# Nanobody recognition of an Mrr domain-containing protein

The target was a restriction endonuclease type IV Mrr domain-containing protein.

Target sequence: MSKEMRKGTDFEQDTADFFAAVLGDDRIERRVKHGHNDRGDIAGLYVRGKRTVVECKNCNEMRLSDWVNQAEEERLNDDAEFGVVVHKRRGCGQKKFGQNYCTMTLETFAAIIAGAHELLEECNAD

Starting nanobody (VHH), numbered sequentially along the chain: QVQLQESGGGLVQAGGSLTLSCAVSGLIFDRSTLGWFRQAPGKEREFVAAINLRFNLLYYTDSVKGRFTISRDNAKNTVFLQMNSLKPEDTAVYYCAAEGASSGGNPYDPDAYKYWGQGTQVTVSS

Folding the sequences together gives this model.
Amino acid sequence: MSKEMRKGTDFEQDTADFFAAVLGDDRIERRVKHGHNDRGDIAGLYVRGKRTVVECKNCNEMRLSDWVNQAEEERLNDDAEFGVVVHKRRGCGQKKFGQNYCTMTLETFAAIIAGAHELLEECNAD
Amino acid sequence: QVQLQESGGGLVQAGGSLTLSCAVSGLIFDRSTLGWFRQAPGKEREFVAAINLRFNLLYYTDSVKGRFTISRDNAKNTVFLQMNSLKPEDTAVYYCAAEGASSGGNPYDPDAYKYWGQGTQVTVSS
């Protein structure tokens, strides 16, 4: 395994472990990938009871648009409600892991706040 | 062989302070979650505070927030509970507990902790 592939795999595992620790839920784990229908890197993550796809990136260049589009494709593949990108911030080791970046569209963030994409219209109509 | 050794308990006047220590051996300290629980006579064991040493995540029960501080000394494999502004209702046997090397157990739940110390008595007089 190349150094770059090992960095990516380690970051995925650390991300799963972080969510498991924060939420107290050891069923959250790194997803083993099969084939070409990618469903994100983290299994067992739910936000307000809705499945959430996480795409993890540990890359030198930030390709936010590409990554967000990939997370959206994975969200649709998994029939999930939310999709986000967790990505490495320089200087954030194990003890500062929660300071890594989480990138999503504004619509996704609003949907998380509202509880679902379909609830955005109900929230805004008030 | 995992060992947890509490120290620092004693008798103190209300409003006073104590520091409890928990020395840990037989675990990978930096990847462990360490917790403090307490049990008053006639009551169930209750969660007080915990630290996930890997991610530096801190957890407190509401009744001790702002008064108790959990901390660590990695060189001595020791976790501390600084207890300030002590009240008679803080009187209990205090137990150190460890989840072990894995992450993801519920830090508030005593069933998530595999290893337990012998306990140290804290008595707060009126």

All structures and outcomes described here were predicted computationally, and none has been tested by experiment.

## Mutant 1

Arg31Lys/Ser102Arg/Gly105Ala left predicted binding essentially unchanged, so the starting nanobody remained the working design. Binder positions 31 in CDR1 and 102 in CDR3 made no lasting contact before or after substitution. Gly105 had grazed target Gly24 and Asp26, whereas Ala105 did not engage the target, and binder Phe55 lost its packing against target Ala21. The added positive charge at 102 found no partner in this model.

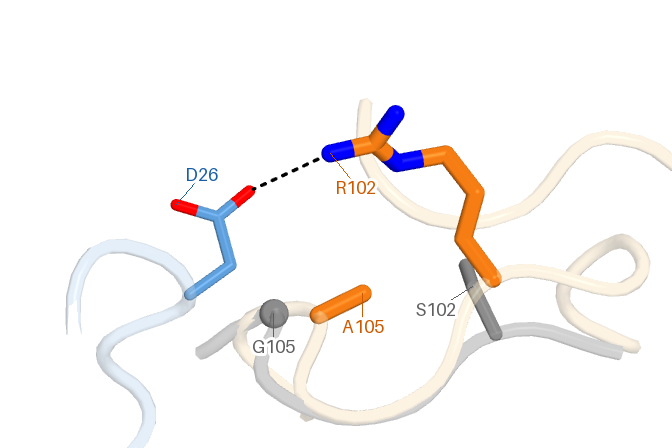
Gly105Ala and Ser102Arg are shown with target Asp26, with old side chains in gray, new ones in orange and target residues in blue. Dashes in these pictures mark polar contacts in a single prediction; the discussion ignores those that don't recur across predictions.

## Mutant 2

Phe55Asp/Asn56Gln, in CDR2, was predicted to bind far more weakly and was discarded. Binder Phe55 had nestled among target Asp17, Phe18, Ala21, Gln94 and Phe97, while Asn56 lay against target Lys95. The mutant could not be placed reliably on the target. A carboxylate would probably be unwelcome in this partly nonpolar pocket beside Asp17, although the substitution at 56 may also have contributed.

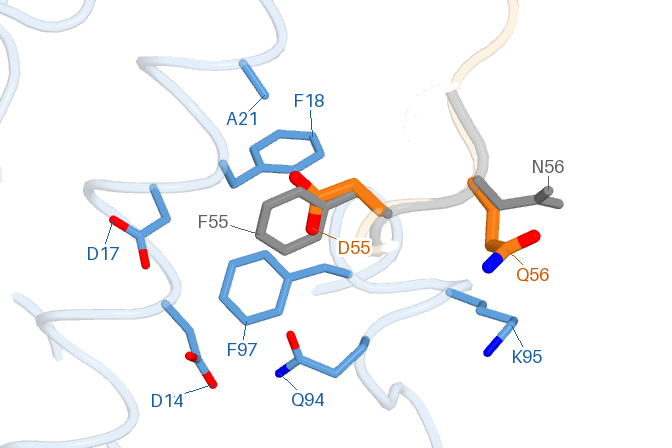
Phe55Asp and Asn56Gln are overlaid on the earlier pose, near target Asp17, Phe18, Lys95 and Phe97.

## Mutant 3

Phe55Leu/Asn56Phe was also a much poorer predicted binder and was dropped. No dependable binding mode emerged. Leucine kept binder position 55 hydrophobic but lacked the flat ring that had met target Phe18 and Phe97, while Phe56 added bulk where asparagine had touched target Lys95. Hydrophobicity alone therefore seemed insufficient for this pair of positions, and shape probably mattered too.

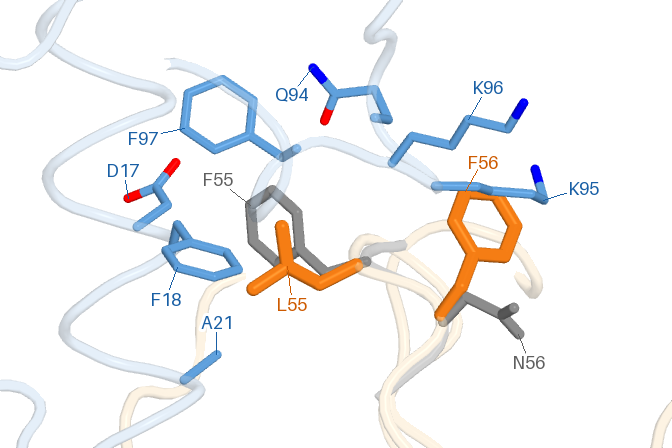
Phe55Leu and Asn56Phe are superimposed on the earlier pose, with target Phe18, Ala21, Lys95 and Phe97.

## Mutant 4

The predicted effect of Ser102Arg/Gly105Ala/Asn106Arg was positive, and this CDR3 mutant became the working design. Where Ser102 had lacked a partner, Arg102 lay against target Asp17 and formed a salt bridge with it. Ala105 packed against target Ala20 and Asp26, and position 106 exchanged a glancing contact with target Gly24 for one with Asp26. Binder Gly104 gave up its backbone hydrogen bonds to target Asp25 and Asp26.

A more positive loop plausibly suited this acidic surface. Yet the same substitutions at 102 and 105 had brought no gain in mutant 1, so their value appeared to depend on the accompanying sequence.

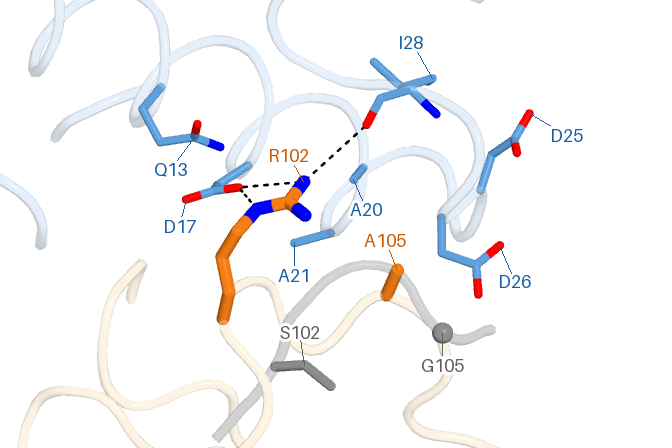
Gly105Ala and Ser102Arg appear with target Gln13, Asp17, Ala20, Asp25 and Asp26.

## Mutant 5

Leu58Pro/Ala101Ser was predicted to bind more tightly, and both substitutions were carried forward. Neither binder position, 58 in CDR2 or 101 in CDR3, had a steady target partner in either form, so direct contacts did not explain the gain. Proline restricts the backbone and serine adds a hydroxyl group, either of which might have influenced loop shape.

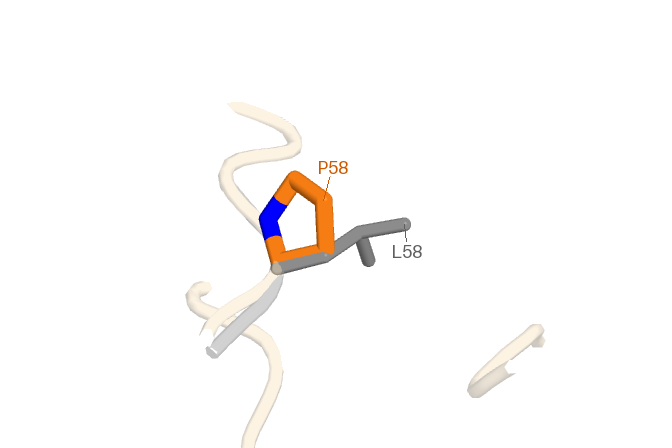
Leu58Pro is shown with no target residue close enough to draw.

## Mutant 6

Asn52Gln/Arg54His/Arg102Gln had a strongly negative predicted effect and was rejected. In CDR2, Asn52 had only brushed target Ala21, but Arg54 had formed salt bridges with target Asp14 and Asp17, a hydrogen bond with Gln94 and a backbone hydrogen bond with Lys95. Binder Arg102 had also paired with Asp17. The mutant gave no trustworthy pose, plausibly because neither glutamine nor a mostly neutral histidine could replace those positive charges.

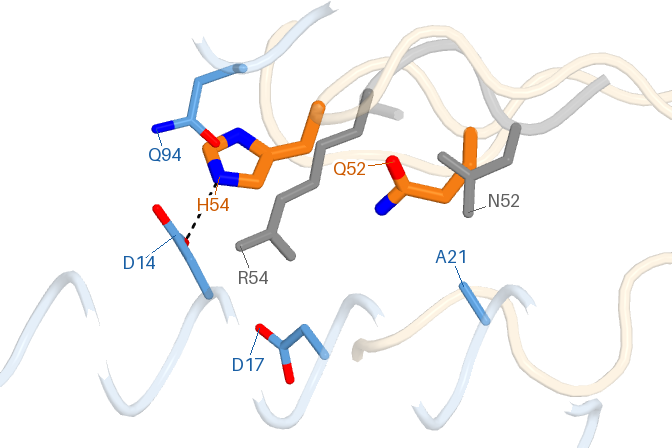
Arg54His and Asn52Gln are drawn with target Asp14, Asp17, Ala21 and Gln94.

## Mutant 7

Ser32His/Asp109Leu gave a poorer predicted binder, leaving the working design unchanged. It put a larger ring into CDR1 and exchanged a CDR3 carboxylate for a hydrophobic side chain. Neither the old nor the new residues engaged the target consistently, and the contacts offered no reason for the loss.

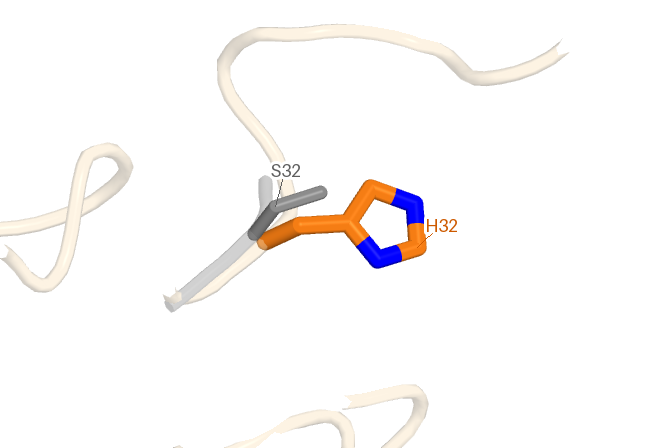
Ser32His is shown without any target residue in drawing range.

## Mutant 8

Phe55Tyr/Asn56Ile/Arg106Ser was predicted to bind much more weakly and was set aside. Its position on the target was uncertain. Tyrosine kept the ring at binder position 55 but added a hydroxyl that the pocket by target Phe18 and Phe97 may not have accommodated. A branched, nonpolar residue also replaced Asn56 beside target Lys95, and a positive charge near target Asp26 disappeared, so no single cause could be assigned.

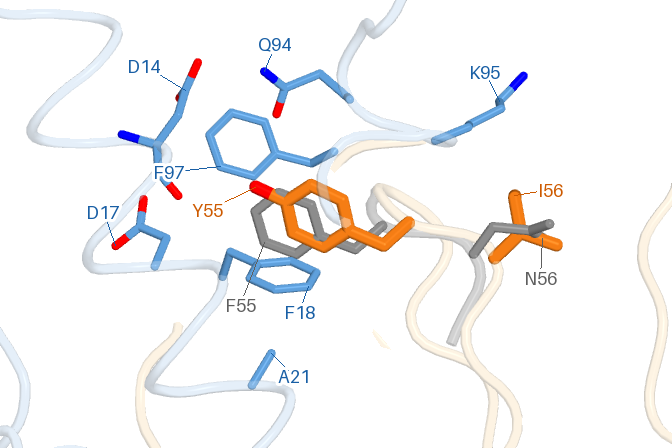
Phe55Tyr and Asn56Ile are laid onto the earlier pose, among target Asp17, Phe18, Lys95 and Phe97.

## Mutant 9

For Asn56Asp/Ser103Tyr/Ala105Asn, the predicted effect was large and negative, and nothing was retained. Each new residue kept its predecessor's target partners: Lys95 for position 56, Asp17 for 103, and Ala20 and Asp26 for 105. Nearby, however, binder Arg54 lost its backbone hydrogen bond to target Lys95, and Arg102 lost its packing against Asp17. The larger CDR3 side chains may have displaced a neighbor while preserving their own contacts.

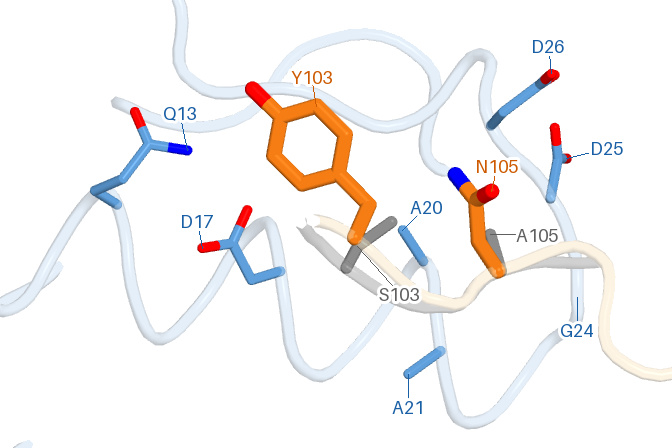
Ala105Asn and Ser103Tyr appear beside target Asp17, Ala20, Ala21 and Asp26.

## Mutant 10

Leu53Tyr/Phe55Trp/Leu57Phe produced a far poorer predicted binder and was not kept. In CDR2, Leu53 had skimmed target Lys95, Phe55 had occupied the pocket by target Phe18 and Phe97, and Leu57 had rested on target Ala21 and Val22. With larger aromatic residues at all three positions, no reliable complex was obtained. Crowding against the helical target surface was a reasonable, though unproven, explanation.

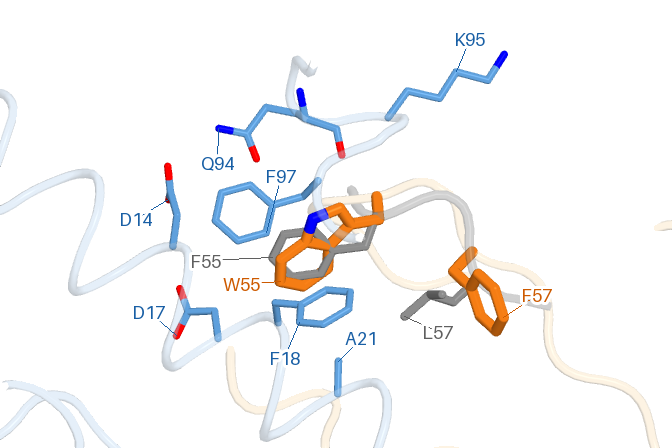
Phe55Trp and Leu57Phe are shown with target Asp17, Phe18, Ala21 and Phe97.

## Mutant 11

Tyr59Met/Ala105Arg was predicted to bind far more weakly and was discarded. Arg105 kept the packing against target Ala20 and Asp26, adding a salt bridge to Asp17 and hydrogen bonds to the backbone of Asp26 and Ile28. In CDR2, however, methionine could not reproduce the hydrogen bond from Tyr59 to the target Ala21 backbone. Binder Leu57 also lost its packing against Ala21, as did Arg102 against Asp17. The new polar contacts apparently failed to repay the disturbance to established ones.

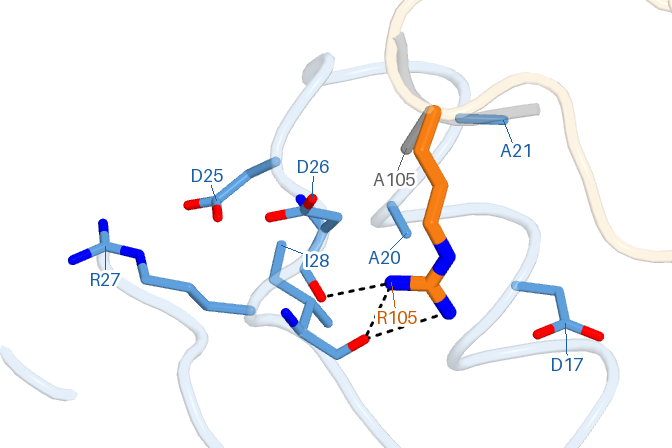
Ala105Arg is drawn with target Asp17, Ala20, Asp26 and Ile28.

## Mutant 12

The predicted effect of Glu99Asp/Lys114Asp was roughly neutral, and the working design stood. One substitution shortened an acidic CDR3 side chain and the other reversed a charge. Neither position had a persistent target contact before or after, which may explain why extra negative charge was tolerated despite the acidic binding site.

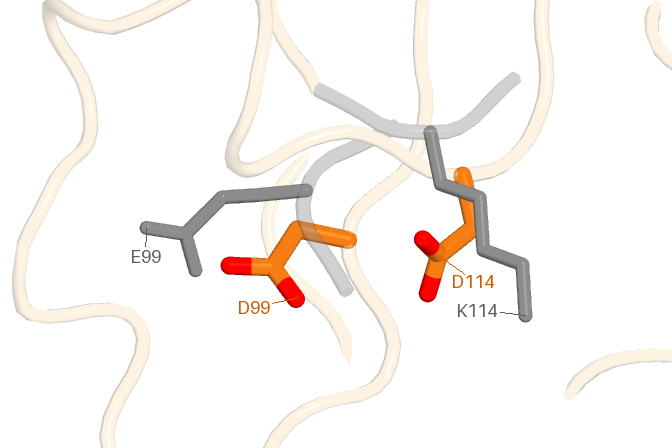
Glu99Asp and Lys114Asp are shown with no target residue near enough to include.

## Mutant 13

Ser103Gly/Ala105Pro/Arg106Val was a much poorer predicted binder and was dropped. Pro105 still met target Ala20 and Asp26, but binder positions 103 and 102 both lost their packing against target Asp17. Val106 grazed target Gly24, whereas arginine had grazed Asp26. Glycine loosens a backbone and proline constrains it, so CDR3 may have changed shape as well as losing a positive charge.

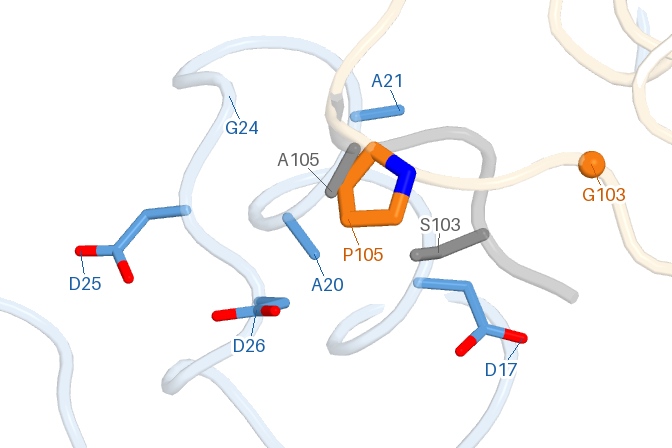
Ala105Pro and Ser103Gly appear with target Asp17, Ala20, Gly24 and Asp26.

## Mutant 14

Asn56Asp/Arg102Pro/Tyr108Arg had a negative predicted effect and was not adopted. Pro102 lost both the packing and the salt bridge that arginine had made with target Asp17, the most visible explanation for the decline. Binder Asp56 stayed against target Lys95 without forming a salt bridge, despite their opposite charges. Position 108 in CDR3 had no steady partner as either tyrosine or arginine.

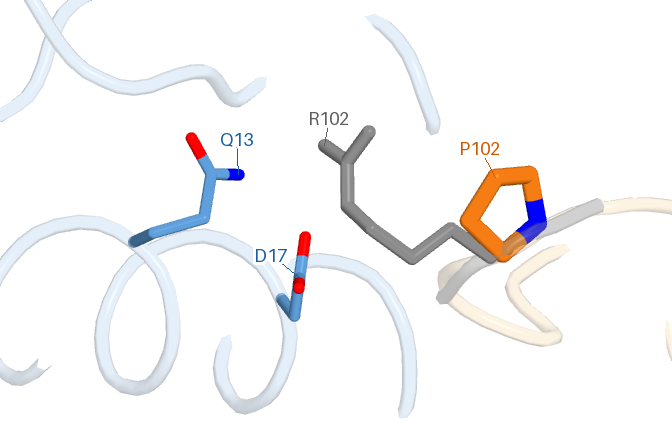
Arg102Pro is shown with target Gln13 and Asp17.

## Mutant 15

Arg31Lys/Gly100Thr/Asp109Leu was a better predicted binder and became the working design. Arg31 had lightly touched target Gln94, whereas Lys31 made no lasting contact, and CDR3 positions 100 and 109 made none in either form. These contacts did not account for the gain.

Arg31Lys had already appeared in a neutral mutant and Asp109Leu in an unfavorable one. An effect of Thr100 on loop conformation was therefore conceivable, but the backgrounds differed and no mutant isolated it.

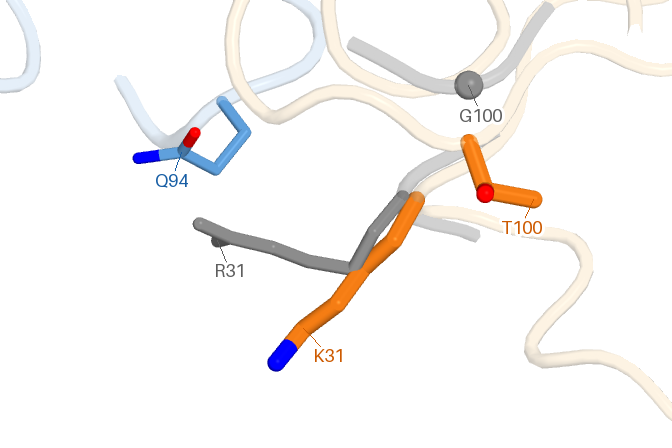
Arg31Lys and Gly100Thr are drawn with target Gln94.

## Mutant 16

Asp30Gln/Arg54Thr/Gly104Phe was predicted to bind more weakly and was rejected. In CDR1, Gln30 lost the salt bridge that Asp30 had made with target Lys95. Thr54 retained only packing against target Gln94, giving up arginine's hydrogen bonds and its salt bridges to Asp14 and Asp17. Phe104, like glycine, merely brushed target Ala21.

Elsewhere, binder Phe55 and Arg102 gained contacts with target Asp14, the latter a salt bridge, but lost packing against Ala21 and Gln13, respectively. Binder Ala105 traded target Ala20 for Gly24. This rearrangement seemingly could not offset the missing charge pairs.

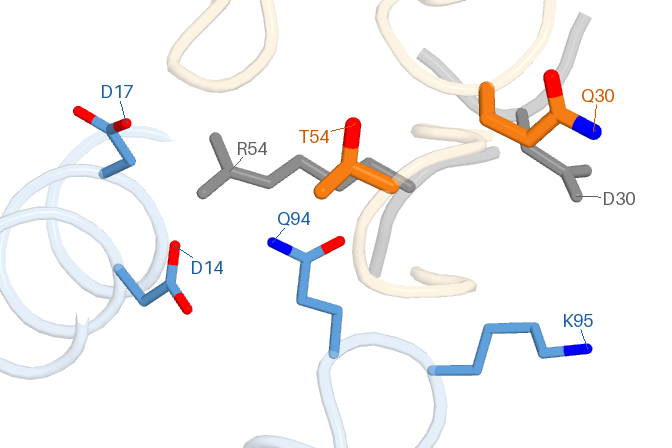
Arg54Thr and Asp30Gln appear with target Asp14, Asp17, Gln94 and Lys95.

## Mutant 17

The predicted effect of Ser103Tyr/Ala105Leu was strongly negative, and neither substitution was kept. Tyr103 lost serine's contact with target Asp17, while Leu105 met target Ala20 and Ala21 instead of Ala20 and Asp26. Binder Arg102 exchanged its packing against target Gln13 and Asp17 for hydrogen bonds to the backbone of Asp26 and Ile28. As in mutant 9, added bulk at these positions appeared to unsettle the neighboring arginine.

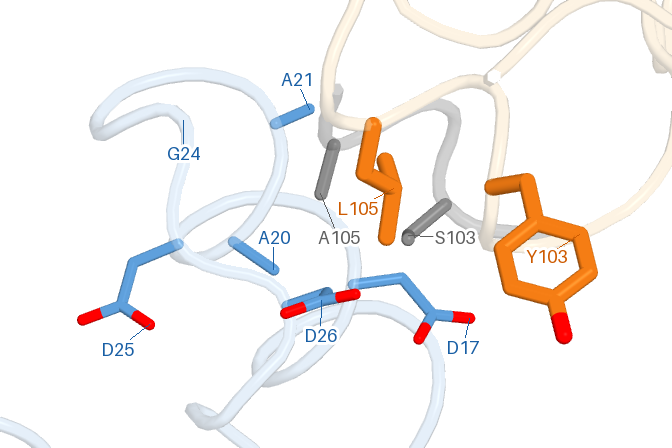
Ala105Leu and Ser103Tyr are shown near target Asp17, Ala20, Ala21 and Asp26.

## Mutant 18

Arg102Gly/Leu109Asp gave a poorer predicted binder and was discarded. Arg102 had lain along target Gln13 and Asp17 and formed a salt bridge with the latter, which glycine scarcely reached. Binder Arg54 also lost its backbone hydrogen bond to target Lys95, while Phe55 and Arg106 lost packing against target Ala21 and Asp26, respectively. Position 109 still had no steady partner, so removal of the arginine seemed the likelier cause, although the reversion could have acted indirectly.

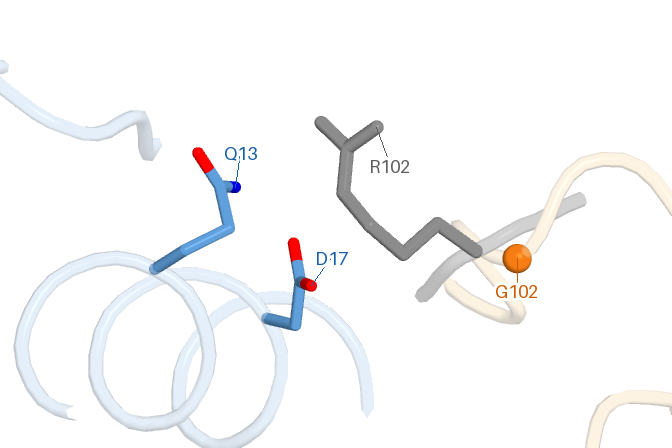
Arg102Gly is drawn with target Gln13 and Asp17.

## The final design

Mutant 15 was the best design overall and was predicted to bind far more tightly than the starting nanobody. It carried Arg31Lys/Leu58Pro/Gly100Thr/Ala101Ser/Ser102Arg/Gly105Ala/Asn106Arg/Asp109Leu, and its interface was modelled with confidence.

Final sequence: QVQLQESGGGLVQAGGSLTLSCAVSGLIFDKSTLGWFRQAPGKEREFVAAINLRFNLPYYTDSVKGRFTISRDNAKNTVFLQMNSLKPEDTAVYYCAAETSRSGARPYLPDAYKYWGQGTQVTVSS

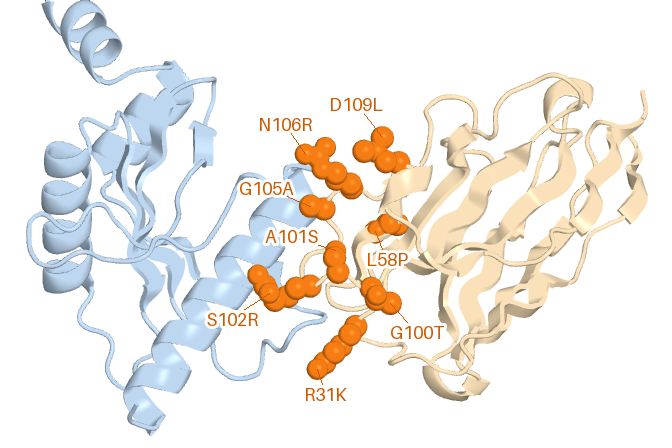
The whole final complex is shown with the target in pale blue, the binder in pale orange and side chains that differ from the start as orange spheres.

## What the target asked of a binder

The predictions favored a nonpolar CDR2 center bordered by complementary charges. Binder Phe55 occupied the pocket by target Phe18 and Phe97, Leu57 covered target Ala21 and Val22, Tyr59 hydrogen-bonded to the Ala21 backbone, and Asn56 lay against target Lys95. Around them, binder Arg54 paired with target Asp14 and Asp17, Arg102 with Asp17, Arg106 with Asp26, and Asp30 with Lys95. Small residues suited the CDR3 contact surface, with Ser103 against target Asp17 and Ala105 against Ala20 and Asp26. Some combinations away from the interface also helped, for reasons the contacts did not reveal.

Because substitutions always came in groups, the cautions applied to combinations more firmly than to single residues. The predictions disfavored every mutant that replaced binder Phe55 or Asn56, removed the arginine at 54, 102 or 106, or enlarged Ser103 or Ala105. They favored preserving the fit of those residues over adding contacts at a neighbor's expense.